Client: How does a nanobody grip a helical surface where acidic side chains, which are costly to pull out of water, sit beside small nonpolar ones? The target is adenosylcobinamide amidohydrolase from Rhodobacterales.

Target sequence: MLTLSPPWLTFDLGQPMQILSFAPHNGGLVEARRILWREVRNADLSEDLDAIAWLEAQLEDREATDAVCFLTSRRLDAHRSATATEDGVTATAVVTAGLSNAERIGTRLPQTWMQPAKDWGTINIALRLSCPLGQTALIEALSLVAEARTAAVLEARTDLPTGRATGTGTDCIAVAVPKGCAAFAGKHTAAGHALGRAAYEATLAAVKDWQRDAEGW

Starting nanobody: QVQLVESGGGSVQAGGSLRLSCAASGSISSLHMMGWYRQAPGKQRELVAAIFKDDRKAYADFVKGRFTISRDNAKNTVYLQMNSLKPEDTAVYYCKAVRKVLGPTTERFRYWGQGTQVTVSS

Folding the sequences together gives this model.
Amino acid sequence: MLTLSPPWLTFDLGQPMQILSFAPHNGGLVEARRILWREVRNADLSEDLDAIAWLEAQLEDREATDAVCFLTSRRLDAHRSATATEDGVTATAVVTAGLSNAERIGTRLPQTWMQPAKDWGTINIALRLSCPLGQTALIEALSLVAEARTAAVLEARTDLPTGRATGTGTDCIAVAVPKGCAAFAGKHTAAGHALGRAAYEATLAAVKDWQRDAEGW
Amino acid sequence: QVQLVESGGGSVQAGGSLRLSCAASGSISSLHMMGWYRQAPGKQRELVAAIFKDDRKAYADFVKGRFTISRDNAKNTVYLQMNSLKPEDTAVYYCKAVRKVLGPTTERFRYWGQGTQVTVSS
Repeated sequence: MLTLSPPWLTFDLGQPMQILSFAPHNGGLVEARRILWREVRNADLSEDLDAIAWLEAQLEDREATDAVCFLTSRRLDAHRSATATEDGVTATAVVTAGLSNAERIGTRLPQTWMQPAKDWGTINIALRLSCPLGQTALIEALSLVAEARTAAVLEARTDLPTGRATGTGTDCIAVAVPKGCAAFAGKHTAAGHALGRAAYEATLAAVKDWQRDAEGW
Repeated sequence: QVQLVESGGGSVQAGGSLRLSCAASGSISSLHMMGWYRQAPGKQRELVAAIFKDDRKAYADFVKGRFTISRDNAKNTVYLQMNSLKPEDTAVYYCKAVRKVLGPTTERFRYWGQGTQVTVSS
């Protein structure tokens, strides 16, 4: 269940799950029931080193330190979700996207194009999958979410002096599954197809929403 | 299992300084975080500052560099140095501790001090 109560967005997974992520709070492989987003203003944070400690203190105050949590400067009412089902396997993606620090992987933007300040504009993807996976398959699933994100960003056509953007410098992914022993989650499996479709569709919608907001400068 | 004793509160004029202390005792080997919260009359309790076992620190936005949290591991004591005090800082200040116990599932236990009054007059 997805609940918006700014400055928090809460994705309740419905049960404790294995979550693989590189989130700033509870990153790595953990067991948790919730994935959270904390909205931040870039000007309100003191330093990059302090941001992770600041987040944990906010989560402690909220009694949510057991969750996996993202940081973003994107307004949380601009989240987008998508659900896909293949052969009884259901995937749900929830995405917030801000591309103010977008880049094409393998290139470096000229300084005149980028703000030098600390910027939490990023693409954060939470992906819940209904089928149990083993650890190797969970790693494969995270790789597929990254591929789907990149495909969506390319389709959205954010063009930079160095070429078409492929993502941001601070992108983050969390993949949640029931614990299990399934060995594979590739594109041709039901799990891989469902998660790829959900991640692609939600990311594309979120990036396009950001583009529309940015045009209103 | 964890006892927290605050001291150092009192009355000062605006622009003044106070140093709060919180001594922890009991089952303290698994302490993960200690921090300061405050509650003004008619308002909700809010975070002021926190310090973690690995020495990372967090501050509320309203602190704006005026307060510094620190600790003395030998005394199991956490300090809040409060400078450039304003009348808006008037509140009861509470020490909080969080113990983190690793096992089949990680458990967190939360402990509060009794509070110490800080009054800043204009």

Consultant: Any carboxylate it covers needs a new partner. At the start, the binder's Lys96, Arg108 and Arg110 form salt bridges with target Glu60, while its Arg56 and Arg108 pair with target Glu56. Binder Phe52 lies against target Ala53 and Glu56. Numbering runs sequentially along each chain, with no antibody scheme. All structures and binding effects here are computed, not measured.

Client: The first round is p.Arg108Ser, in the binder's CDR3. How does it fare?

Consultant: It is predicted to be beneficial, and becomes the best design so far. Arginine bridges to target Glu56 and Glu60 and hydrogen-bonds to Thr65, whereas serine only grazes Thr65. Elsewhere, binder Phe52 takes over from Leu47 against target Ala57, and binder Arg110 settles against target Glu60 and Glu63. Those adjustments may outweigh the lost salt bridges.

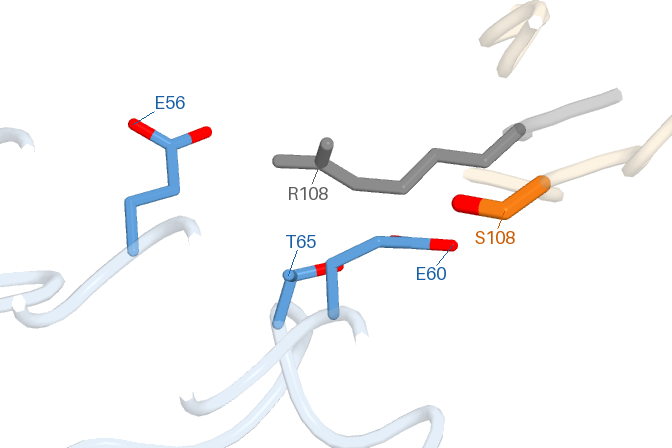
The p.Arg108Ser site, with the old side chain in gray, the new one in orange, and target Glu56, Glu60 and Thr65 in blue. Each close-up shows one of several predicted models, with close polar atoms joined by dashes; the text goes by what most predictions agree on, which may be fewer bonds.

Client: Building on that, what about p.Phe52Tyr/p.Ser108Leu, in CDR2 and CDR3?

Consultant: The pair is predicted to be strongly deleterious and is dropped. Beforehand, Phe52 covers target Ala53, Glu56 and Ala57, and Ser108 skims target Thr65. Afterwards, the nanobody cannot be placed reliably. The added hydroxyl, the bulkier leucine or both could be responsible.

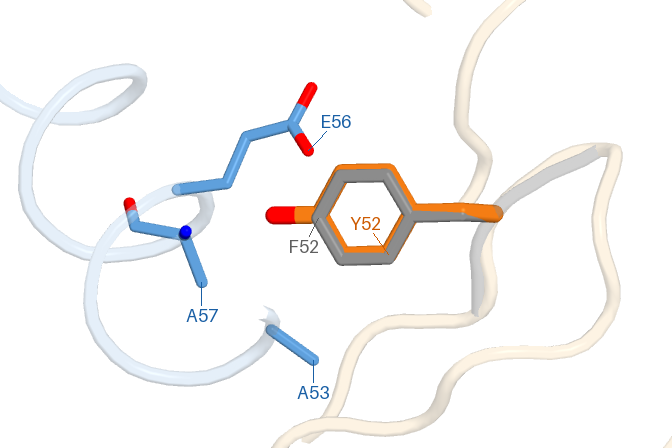
The p.Phe52Tyr site, with the variant laid onto the earlier pose beside target Ala53, Glu56 and Ala57.

Client: And p.Phe52Met alone?

Consultant: It is predicted to be highly deleterious, so phenylalanine stays. The ring's fit over target Ala53, Glu56 and Ala57 gives way to an uncertain binding mode. Methionine is also nonpolar, which suggests that a flexible chain cannot stand in for a flat, rigid ring here.

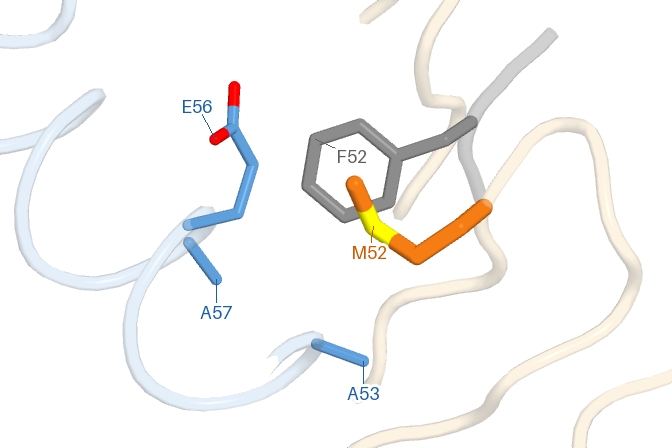
The p.Phe52Met site with target Ala53, Glu56 and Ala57.

Client: What does p.Ala50Tyr do in CDR2?

Consultant: This mutation is predicted to be strongly beneficial and is carried forward. Alanine hardly reaches target Ala57, while tyrosine rests against both Ala57 and Glu60. The ring probably fills empty space over the helix, where the target's small alanine lets a large side chain come close. The gain comes even though binder Phe52 loses contact with target Ala57, and binder Ala58 with target Ala53.

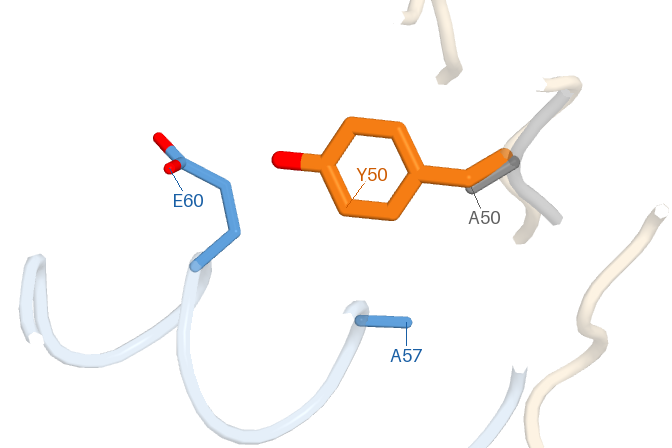
The p.Ala50Tyr site with target Ala57 and Glu60.

Client: With Tyr50 in the binder, how does p.Phe52Tyr do by itself?

Consultant: It is predicted to be severely deleterious and is not kept. Phenylalanine sits on target Ala53 and Glu56, but tyrosine yields no dependable complex. The only difference is a hydroxyl, which may lack room or a hydrogen-bond partner. This mutation could therefore account for the second round's result, although Leu108 is never tested alone.

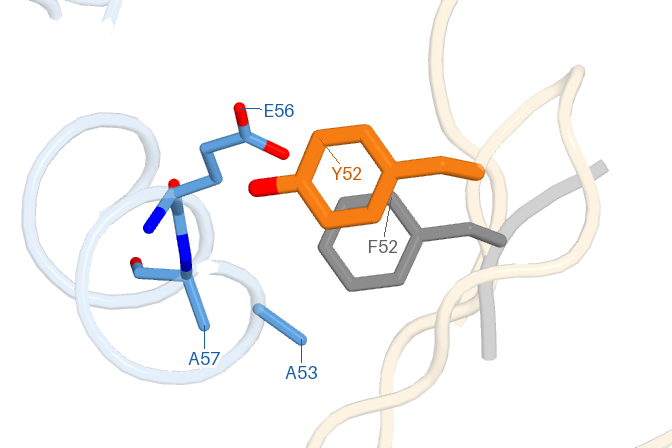
The p.Phe52Tyr site with target Ala53, Glu56 and Ala57.

Client: What about p.Pro104Ser in CDR3?

Consultant: That is predicted to be neutral, and the best design so far stands. Proline only brushes target Glu31, and serine has no lasting contact. Neither that touch nor proline's backbone rigidity seems to matter much.

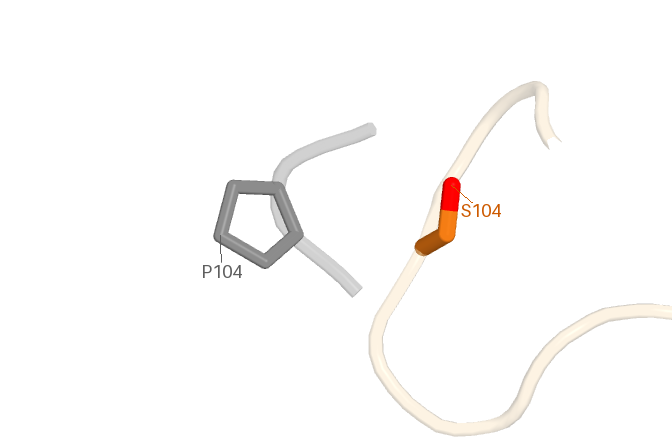
The p.Pro104Ser site, with the old binder laid onto the new pose and no target residue close enough to draw.

Client: How does p.Arg56Trp/p.Arg110His turn out, in CDR2 and CDR3?

Consultant: Together they are predicted to be strongly deleterious, so both arginines remain. Binder Arg56 lies on target Ala53 and pairs with Glu56, while binder Arg110 pairs with target Glu60 and Glu63. The variant has no trustworthy placement. Tryptophan is uncharged and histidine mostly so, making lost charge pairing a plausible cause, but the blame cannot be divided between them.

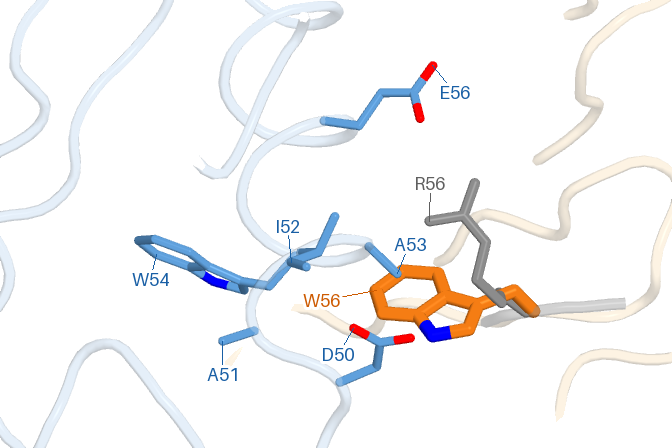
The p.Arg56Trp site, with the variant laid onto the earlier pose beside target Asp50, Ala51, Ile52, Ala53, Trp54 and Glu56.

Client: And p.Lys57Arg in CDR2?

Consultant: The swap is predicted to be neutral, and lysine is retained. Either side chain makes only glancing contact with target Ala53. The charge is unchanged, and arginine's broader head apparently finds nothing more to hold.

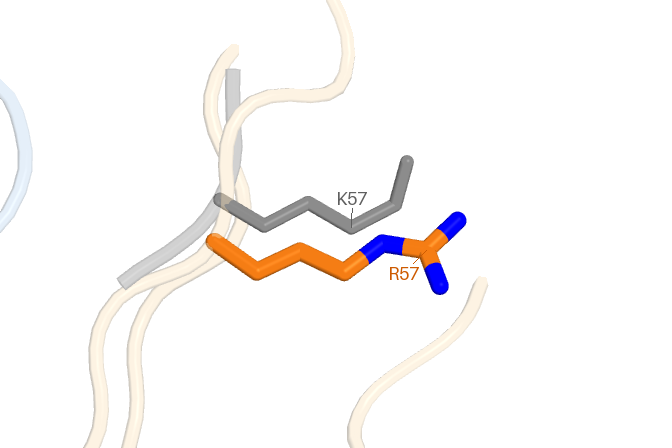
The p.Lys57Arg site, with no target residue near enough to draw.

Client: What happens with p.Lys100Tyr in CDR3?

Consultant: It is predicted to be highly deleterious and is set aside. Lysine's salt bridge to target Glu56 becomes a hydrogen bond from tyrosine. Binder Met33 gains contact with that glutamate, but binder Arg110 loses its close packing against target Glu60. In this setting, a neutral donor seems a poor substitute for a flexible, charged side chain.

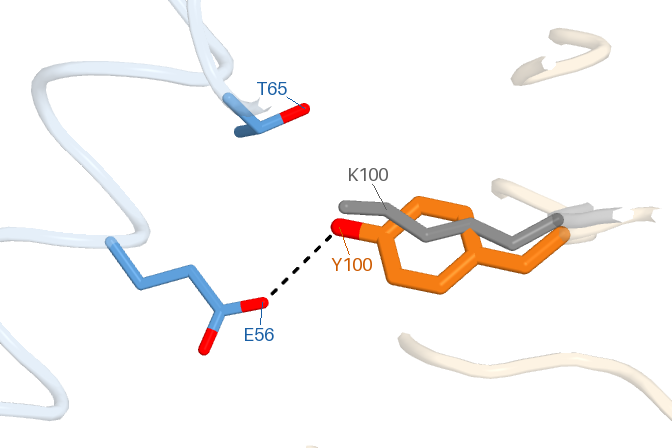
The p.Lys100Tyr site with target Glu56 and Thr65.

Client: What about p.Phe52Arg in CDR2?

Consultant: Arginine there is predicted to be severely deleterious, so the design is unchanged. With the ring gone from target Ala53 and Glu56, no convincing arrangement emerges. A positive charge might seem to suit the glutamate, but the position probably needs a nonpolar face against the alanine's methyl group and the glutamate's carbon chain.

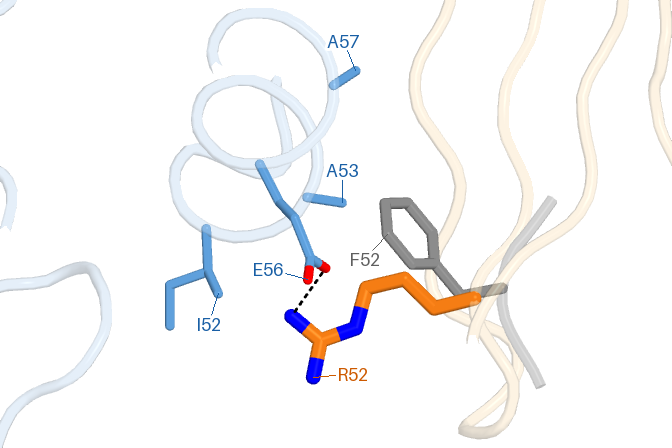
The p.Phe52Arg site with target Ile52, Ala53, Glu56 and Ala57.

Client: How does p.Thr105Met fare in CDR3?

Consultant: It is predicted to be neutral and is not adopted. Threonine scarcely meets target Glu31, whereas methionine lies against both Pro16 and Glu31. The extra contact is away from the main helix, and may only repay the cost of ordering a flexible side chain.

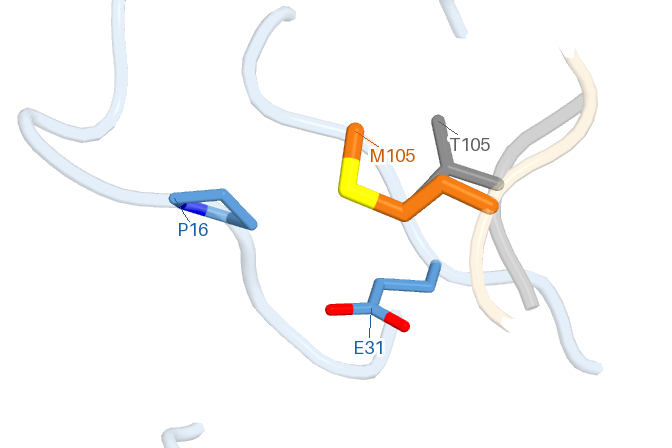
The p.Thr105Met site with target Pro16 and Glu31.

Client: And p.Val98His, in the same loop?

Consultant: This one is predicted to be strongly deleterious, and valine stays. Valine nestles against target Glu60, while the histidine variant cannot be positioned with confidence. The binder's Met33, Tyr50 and Lys96 also gather around that glutamate, so a larger, polar ring may not fit.

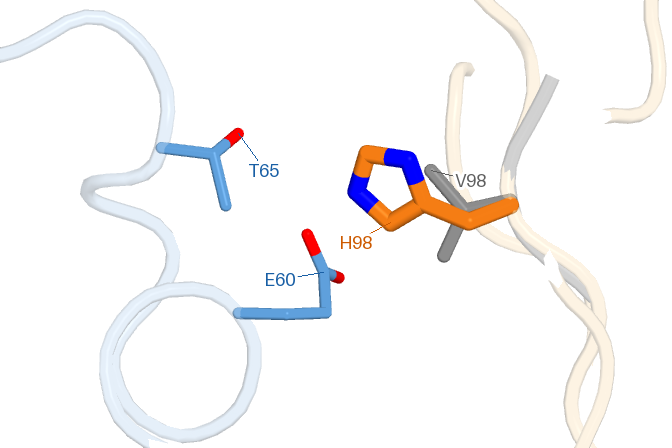
The p.Val98His site, with the variant laid onto the earlier pose beside target Glu60 and Thr65.

Client: What comes of p.Leu102Glu/p.Ser108Arg, both in CDR3?

Consultant: The combination is predicted to be beneficial, and both mutations enter the best design so far. Where serine only grazes target Thr65, the restored arginine rests on it, hydrogen-bonds to it and bridges to target Glu56 and Glu60. Binder position 102 has no stable contact as either leucine or glutamate.

The binder's Met33, Leu47 and Arg56 gain packing against target Glu56, Asp61 and Asp50, respectively. In exchange, its Arg56 and Lys100 lose their salt bridges to target Glu56, and its Arg110 loses packing against target Glu60. It is tempting to credit Arg108, but removing it is favored in the first round. Its value may depend on the surroundings, which now include binder Tyr50, or Glu102 may act indirectly. The contacts do not settle this.

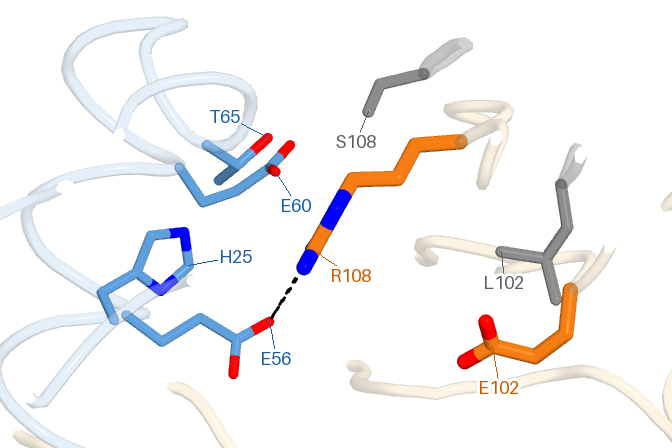
The p.Leu102Glu/p.Ser108Arg sites with target His25, Glu56, Glu60 and Thr65.

Client: From there, what does p.Met33Leu do in CDR1?

Consultant: It is predicted to be highly deleterious and is discarded. Methionine lies along target Glu56 and Glu60, while leucine keeps no consistent contact. Both are nonpolar, but the shorter, branched leucine probably lacks the reach.

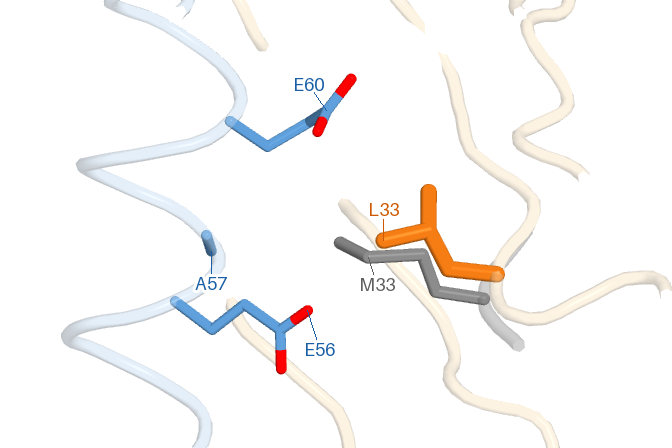
The p.Met33Leu site with target Glu56, Ala57 and Glu60.

Client: And p.Phe52Ser in CDR2?

Consultant: Serine is predicted to be strongly deleterious, so phenylalanine is kept. The ring covers target Ala53 and Glu56, and without it the binding mode is unresolved. A small polar side chain presumably leaves that patch bare.

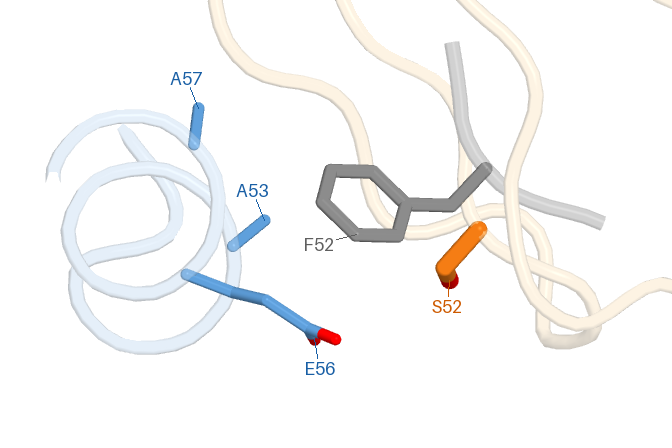
The p.Phe52Ser site with target Ala53, Glu56 and Ala57.

Client: Which design comes out best overall?

Consultant: The one from the thirteenth round: QVQLVESGGGSVQAGGSLRLSCAASGSISSLHMMGWYRQAPGKQRELVAYIFKDDRKAYADFVKGRFTISRDNAKNTVYLQMNSLKPEDTAVYYCKAVRKVEGPTTERFRYWGQGTQVTVSS

It differs from the start by p.Ala50Tyr/p.Leu102Glu, since position 108 returns to arginine. It is predicted to bind far better than the starting nanobody, and its interface is modelled with confidence.

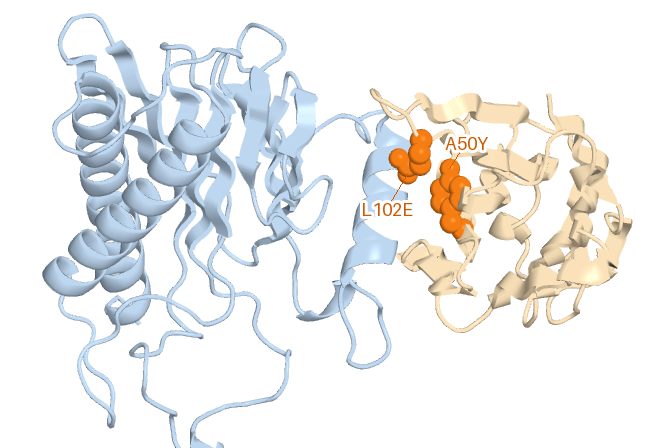
The whole final complex, with the target in pale blue, the binder in pale orange and the side chains that differ from the start as orange spheres.

Client: So what does this target want from a binder?

Consultant: The predictions favor closely fitted packing along the target helix at Ala53, Glu56, Ala57 and Glu60. On the binder, that means tyrosine at 50, the clearest single gain, and phenylalanine at 52, where tyrosine, methionine, arginine and serine all do much worse. It also means a long methionine at 33 and a compact valine at 98.

Around that core, they favor positive partners for the glutamates. Binder Lys96, Arg108 and Arg110 pair with target Glu60, and binder Arg108 and His32 engage target Glu56. Binder Tyr37 adds a framework hydrogen bond to target Asp61. More salt bridges are not automatically better, as position 108 shows, and the like charges of binder Asp61 and target Asp44 remain an untested weakness.

Changes at binder positions 57, 104 and 105 make little predicted difference. The predictions argue against replacing the binder's Arg56 and Arg110 together with neutral rings, trading its Lys100 for tyrosine while it pairs with the target, or assuming that a similar side chain will do in the packed core.